The target is the major cold shock protein: MTQGTVKWFNAEKGYGFISQDNGPDVFAHFSAIQSDGFKSLNEGDKVMFNIEEGQRGLQAVNITTLA

The starting antibody Fv, with its heavy (HC) and light (LC) chains each numbered sequentially, is: VH: EVQLVESGGGLVQPGGSLRLSCAASGFTIDDDPMNWVRQAPGKGLEWVGEISHKNLRGTTHYAESVKGRFTISRDDSKNSLYLQMNSLKTEDTAVYYCARVEYEFPSPSYATPVLDPWGQGTTVTVSS VL: DIVMTQTPLSLSVTPGQPASISCKSSQSLVDKYGYTLLNWVLQKPGQSPQRLIYEVSNRASGVPDRFSGSGSGTDFTLKISRVEAEDVGVYYCMQLYDPVTFGQGTKLEIK

Predicted complex (target, then binder):
Amino acid sequence: MTQGTVKWFNAEKGYGFISQDNGPDVFAHFSAIQSDGFKSLNEGDKVMFNIEEGQRGLQAVNITTLA
Amino acid sequence: EVQLVESGGGLVQPGGSLRLSCAASGFTIDDDPMNWVRQAPGKGLEWVGEISHKNLRGTTHYAESVKGRFTISRDDSKNSLYLQMNSLKTEDTAVYYCARVEYEFPSPSYATPVLDPWGQGTTVTVSS
Amino acid sequence: DIVMTQTPLSLSVTPGQPASISCKSSQSLVDKYGYTLLNWVLQKPGQSPQRLIYEVSNRASGVPDRFSGSGSGTDFTLKISRVEAEDVGVYYCMQLYDPVTFGQGTKLEIK
């Protein structure tokens, strides 16, 4: 479980990037966001997530916004 | 591994209706925006419309030339995209392609949209 | 709508010779991060369109390095350093900035 900050997210395209303090930026698709409603992120949001290695590189999974 | 297959094309008279299907395999069709693109005989590619991913609840947008006559929808249970074409005109004669909006990484911190894959196309002929 | 204008509309090229295709957009395709939403696709005879170049200059997987893209803002160029027989088809520039529009296409034939 890793903490990061949303660098940017495009709700129309459904994806963006999360920055880490000590690591590379990580790709985030809307389908990885844990939410009962609209699945989106805002620039600057603090998030918790896991990192998985996919065929095209690292991506975030189980993304939750910190209160 | 990821594939799109269009069907439902045929011959129809002006003023008629036709429904095209686009079956997806290798991905879940509502996770990505989907597009219809057409090509009239001997002509270039023309965008027809787009349906957004499910998080935007399948919002649709259309080219002015088809707005009000064409409707894009998805059926998640069949993993399929549809194009309902009403009030058809001779200028709607074309090969119709479906295409997925996917992404590529031109840098470590950016993702850019691409159309991939494209289906094989299905032919619609509107003629008296 | 963003209008995409290609020149020339037709090319006839001797195998082994270079080819160059220009594409101009009616407005900037640059997003707020400085990335340009311009792609090139190729439609070979009897086939559906296939990806060639994304984000101006990046080759799609499996595209030979004889293909290169360049440009910025509103002016873009696709170059083929040495045309081969399998390169025949129609080349389209395509913008994905808002919504999706294509150039008229450039038909490449072998002399």

All structures and effects on binding are computed rather than measured.

The first trial is HC S109V + Y110I, in CDR-H3. HC Ser109 hydrogen-bonds to the target's Asp25 and, through its backbone, to Trp8, against which HC Tyr110 rests (residues without a chain label are the target's). Under this variant, interaction with the target is predicted to be disfavoured. The complex cannot be modelled reliably, so contacts offer no explanation. The starting design remains the reference, the best so far, on which each trial builds.

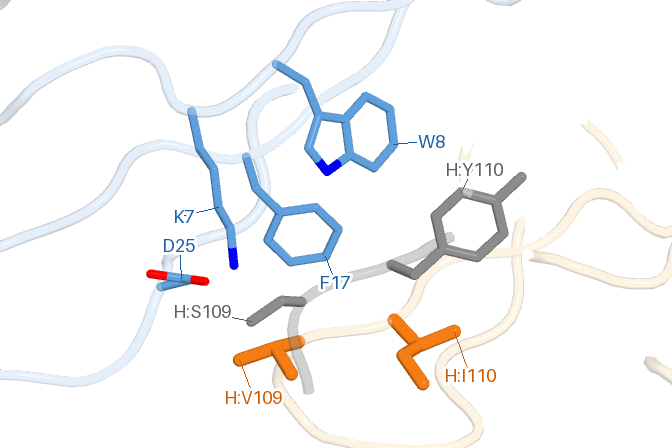
HC S109V + Y110I, with old side chains in gray, new ones in orange, and target Lys7, Trp8, Phe17 and Asp25 in blue. Only one of the repeated predictions is pictured each time, with dashes for its possible hydrogen bonds; the discussion ignores those that don't recur across predictions.

HC N55R + S109D changes the same serine along with HC Asn55, a CDR-H2 residue that lies against Phe30, Phe38 and Lys39 and hydrogen-bonds to the Lys39 backbone. The computed change in binding is a decrease. Again no dependable structure emerges, so repulsion between HC Asp109 and Asp25 is only a conjecture.

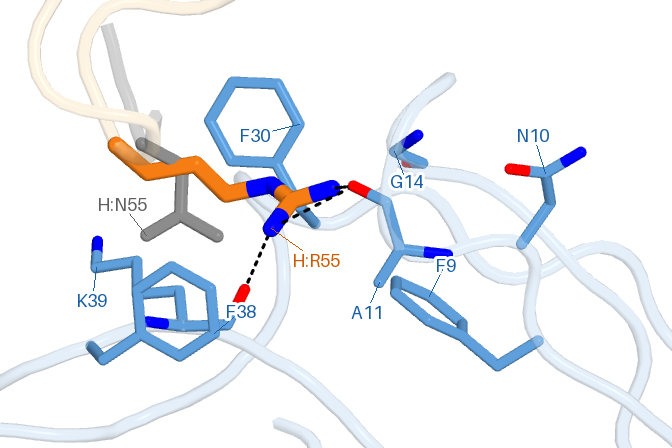
HC N55R near target Phe30, Phe38 and Lys39.

In HC D30G + E102G, two acids become glycines. HC Asp30 in CDR-H1 grazes Phe30, while HC Glu102 in CDR-H3 forms a salt bridge with Arg56. In the model, the pair renders the binder far stickier toward the target, and this becomes the reference. HC Gly30 still grazes Phe30, HC Gly102 only brushes Tyr15, and HC Asp31 now packs against His29. Glycine's conformational freedom may let the loops settle better, although neither substitution can be credited alone.

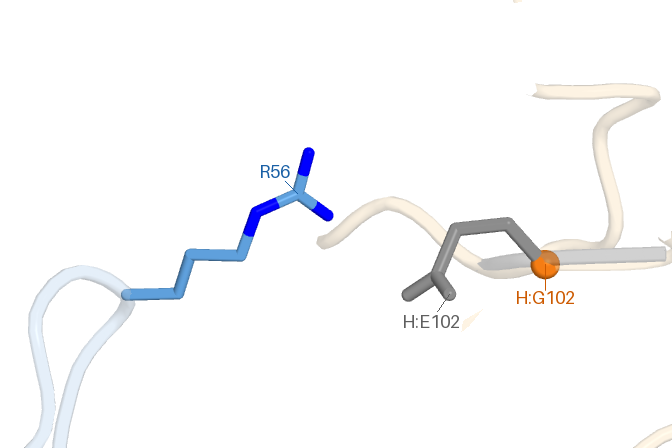
HC E102G beside target Arg56.

HC N55W + L56I alters HC Asn55, at the Phe30 patch, and its neighbour HC Leu56, which contacts Glu12 and Phe38. Interaction is expected to be disfavoured. Both positions lose Phe38, the hydrogen bond to Lys39 disappears, and HC Asp31 and HC Lys54 lose their packing. The reshaped side chains probably unseat CDR-H2.

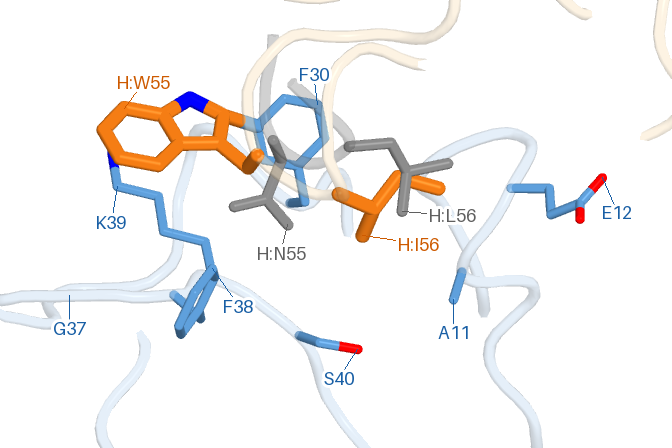
HC N55W + L56I among target Glu12, Phe30, Phe38 and Lys39.

HC E104D + F105L shortens two CDR-H3 side chains. HC Glu104 pairs with Arg56, and HC Phe105 lies against Phe17, Phe27 and Arg56. Predicted binding decreases. The aspartate keeps the salt bridge, but the leucine no longer reaches Phe27, suggesting that a broad ring spans this aromatic surface better.

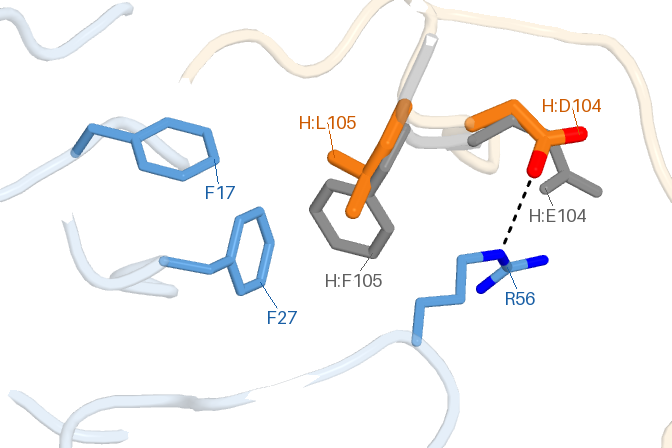
HC E104D + F105L with target Phe17, Phe27 and Arg56.

The next trial is HC P113A + LC Y97L. HC Pro113 in CDR-H3 rests on Lys13, whereas LC Tyr97 in CDR-L3 has no consistent partner on the target. The modelled binder becomes less sticky. HC Ala113 retains Lys13 and adds a backbone hydrogen bond to Tyr15, nearby residues gain packing, and LC Leu97 remains unengaged. These contacts do not explain the result; lost loop rigidity or internal support might.

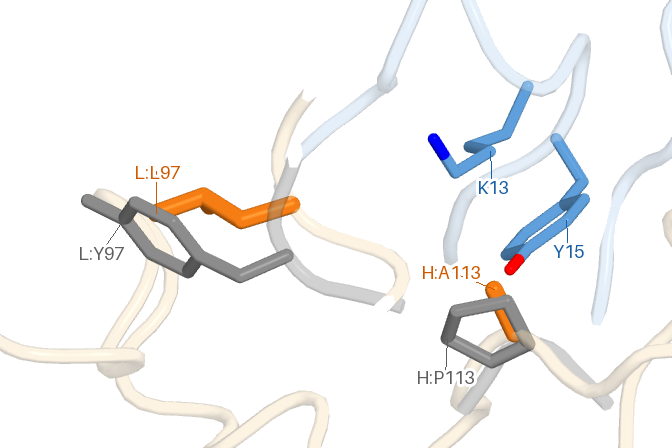
HC P113A + LC Y97L with target Lys13 and Tyr15.

HC D31M + P113K replaces that proline again, together with HC Asp31 in CDR-H1, which packs against His29 and bonds to it through the backbone. The prediction is that interaction is disfavoured. The methionine extends to Phe30 and Ser31, and the light chain gains polar contacts with Asn10 and Lys13. However, HC Lys113 only skims Lys13 and Tyr15, and HC Phe105 loses Phe17. A positive charge near Lys13, or the loss of proline, may outweigh the gains.

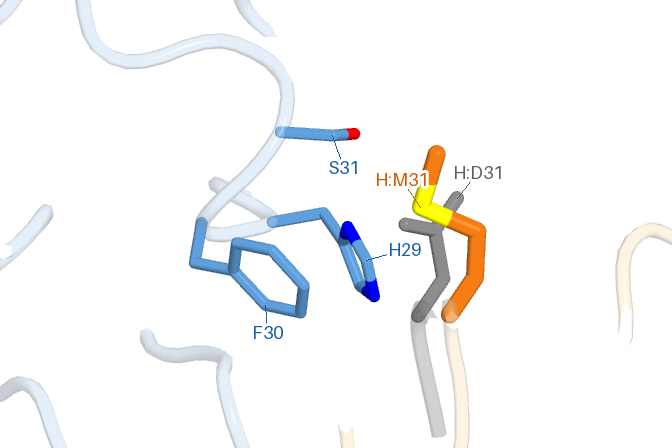
HC D31M beside target His29, Phe30 and Ser31.

HC N55W + E104W puts tryptophans in place of the asparagine bonded to Lys39 and the glutamate paired with Arg56. Computed binding falls sharply. HC Trp55 keeps the hydrogen bond this time and spreads onto Phe9, Ile33 and Ser40. HC Trp104 touches Arg56 without a salt bridge, while the hydrogen bonds from HC Tyr103 to Arg56 and HC Ser109 to Asp25 vanish. Extra bulk seems a poor exchange for these polar links.

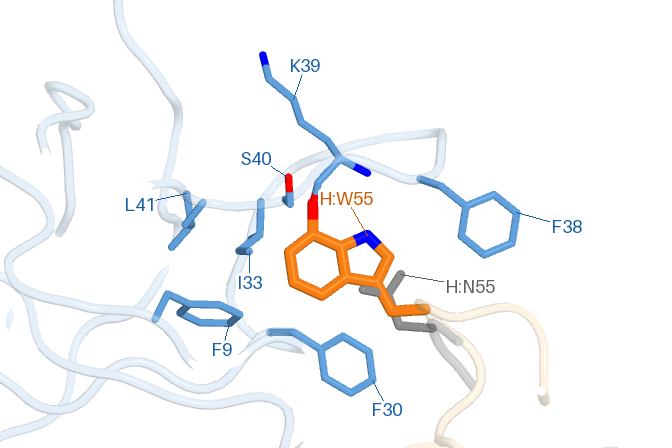
HC N55W among target Phe9, Phe30, Ile33, Phe38, Lys39 and Ser40.

HC G30K + LC Y33W changes the glycine at the edge of Phe30 and a CDR-L1 tyrosine that leans on Trp8. Together they are predicted to make the binder less sticky. The lysine makes little contact, while the tryptophan adds Phe9 and Asn10. The contacts reveal no clear penalty, though CDR-H1 may prefer glycine's flexibility.

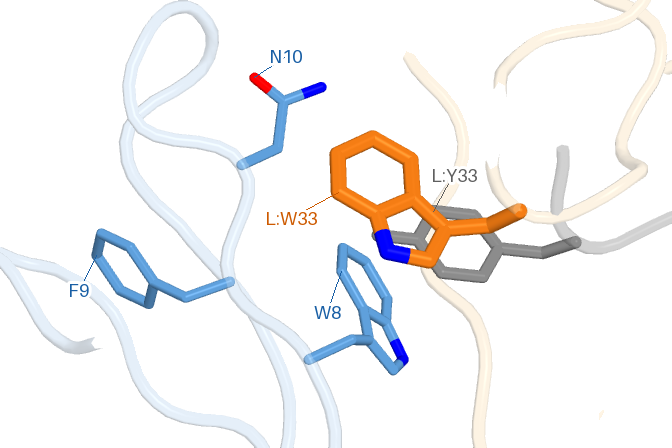
LC Y33W against target Trp8, Phe9 and Asn10.

In HC K54P + LC L96V, the original CDR-H2 lysine lies on Phe30 and the CDR-L3 leucine just reaches Lys13. Under this variant, the modelled interaction is disfavoured. The valine stays marginal and the proline loses Phe30. HC His53 shifts a hydrogen bond from the backbone of Glu12 to that of Gly14, and HC Tyr103 gains His29. Proline plausibly distorts CDR-H2.

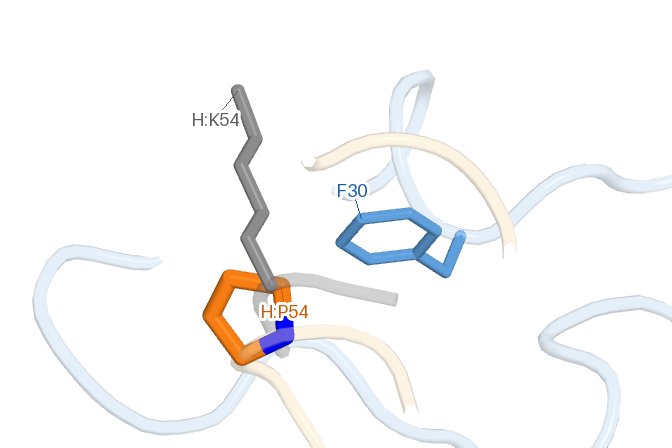
HC K54P near target Phe30.

HC Y103D + S109V involves the serine bonded to Asp25 and HC Tyr103 in CDR-H3, which sits on Tyr15 and Phe27 with its backbone hydrogen-bonded to Arg56. The predicted change in binding is a large decrease. HC Asp103 gains a salt bridge to Arg56 and a hydrogen bond to Tyr15 but gives up Phe27, and the valine merely touches Asp25. Burying a carboxylate against aromatic rings is probably costly, because it must shed water.

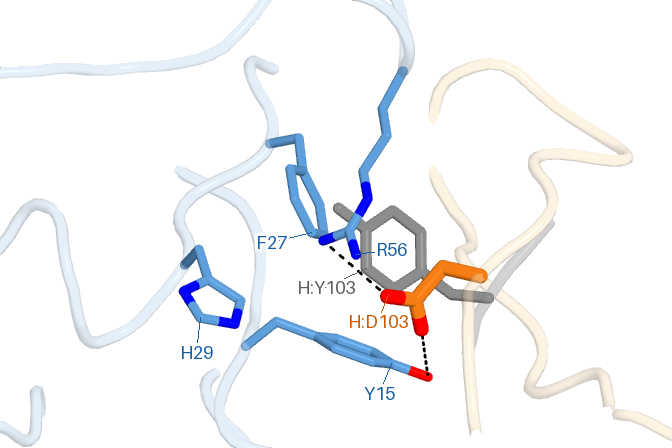
HC Y103D with target Tyr15, Phe27, His29 and Arg56.

HC Y103E + S109N starts from the same residues and contacts. In the model, it leaves the binder far less sticky. The glutamate preserves the tyrosine's contacts and adds a salt bridge to Arg56, while the asparagine touches Asp25 without a hydrogen bond. Reaching the same neighbours may not replace an aromatic face, although both this trial and the previous one also sacrifice the serine's bond.

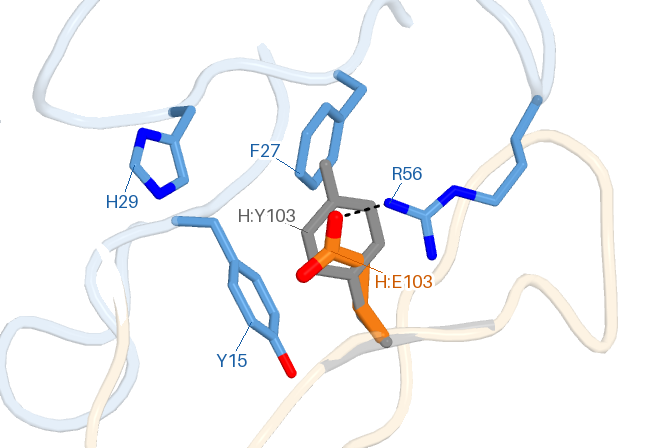
HC Y103E with target Tyr15, Phe27, His29 and Arg56.

HC V101E + Y110Q alters two CDR-H3 residues: HC Val101, which has no persistent target contact, and HC Tyr110, which rests on Trp8. Interaction is predicted to be favoured, and both substitutions join the reference. HC Glu101 forms a salt bridge with Lys13, while HC Gln110 leaves Trp8 and just brushes Phe17. HC Tyr103 gains His29 and HC Ala111 gains Phe17, though HC Ser109 loses its bond to Asp25. The new charge pair, closer seating of the loop, or both may be responsible.

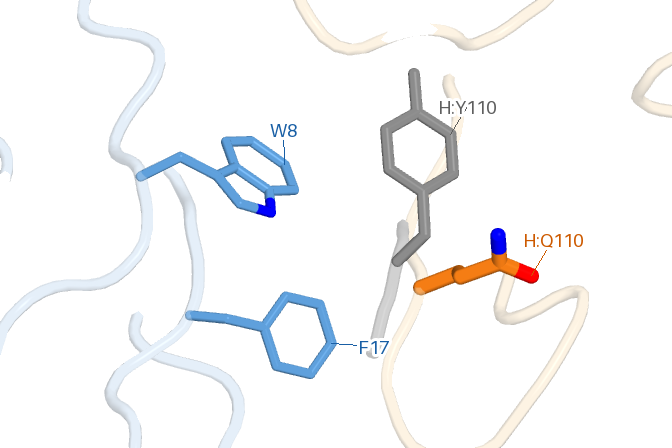
HC Y110Q near target Trp8 and Phe17.

HC N55D + Y103F modifies the asparagine at the Phe30 patch and the tyrosine now contacting Tyr15, Phe27, His29 and Arg56. Computed binding decreases. The aspartate keeps the asparagine's contacts, but the phenylalanine holds only Tyr15 and Phe27, and Arg56 pairs with HC Glu104. The tyrosine's hydroxyl may help position its ring, or the added charge may suit Phe30 and Phe38 poorly.

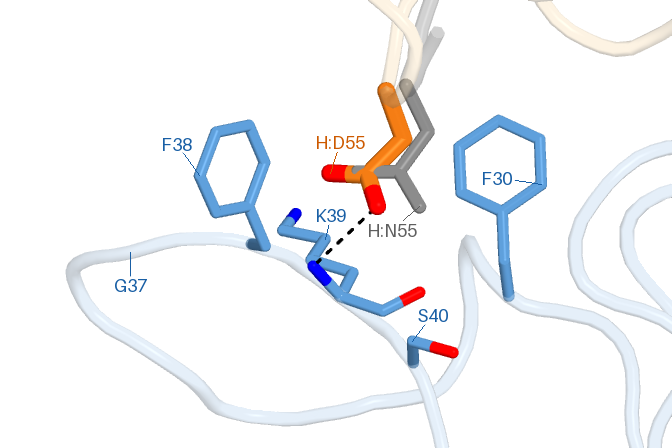
HC N55D among target Phe30, Phe38 and Lys39.

HC Y103W + LC Y33H exchanges the same tyrosine and LC Tyr33, which in this reference touches Trp8 and Asn10 and hydrogen-bonds to the Phe9 backbone. The pair is expected to render the binder much less sticky. The tryptophan retains its predecessor's contacts, but the histidine keeps only Trp8, and HC Arg100 comes close to Arg56. Charge repulsion and the lost light-chain contacts could both contribute.

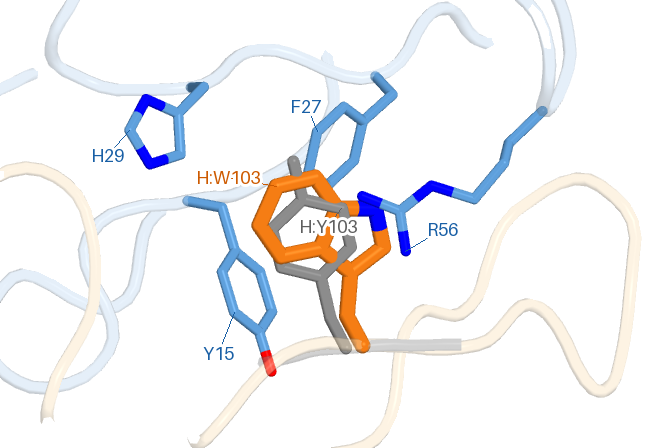
HC Y103W with target Tyr15, Phe27, His29 and Arg56.

The best design overall carries HC D30G + V101E + E102G + Y110Q and is predicted to bind far better than the start, with moderate confidence in its modelled interface: VH: EVQLVESGGGLVQPGGSLRLSCAASGFTIGDDPMNWVRQAPGKGLEWVGEISHKNLRGTTHYAESVKGRFTISRDDSKNSLYLQMNSLKTEDTAVYYCAREGYEFPSPSQATPVLDPWGQGTTVTVSS VL: DIVMTQTPLSLSVTPGQPASISCKSSQSLVDKYGYTLLNWVLQKPGQSPQRLIYEVSNRASGVPDRFSGSGSGTDFTLKISRVEAEDVGVYYCMQLYDPVTFGQGTKLEIK

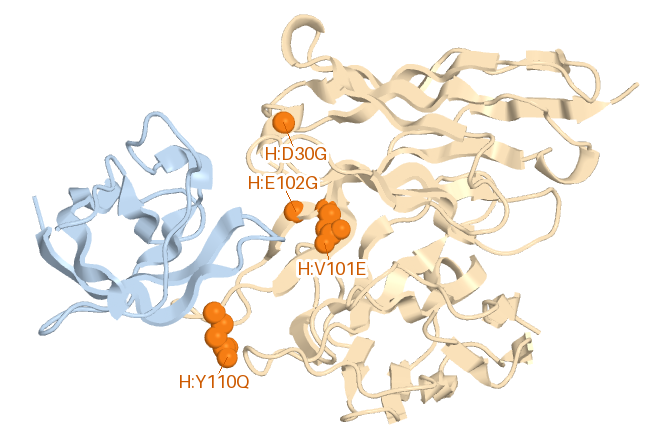
The whole final complex, with the target in pale blue, the binder in pale orange and the side chains that differ from the start as orange spheres.

Against this target, the predictions favour aromatic side chains on the surface formed by Tyr15, Phe17 and Phe27, specifically HC Tyr103 and HC Phe105, with the small HC Ala111 alongside. They favour HC Glu101 and HC Pro113 at Lys13, and LC Tyr33 at Trp8. Around Phe30 and Phe38 they favour an unchanged CDR-H2, in which HC His53 and HC Asn55 hydrogen-bond to the target's backbone while HC Lys54 and HC Leu56 supply packing. Glycines at HC 30 and 102 and glutamine at HC 110 accompany the best predicted binding despite making little contact.

Since every trial pairs two substitutions, these preferences are inferences. The predictions argue against acids at HC 103, bulky residues at HC 55, proline at HC 54 and positive charge near Lys13 or Arg56, and against assuming that more contacts make a better design.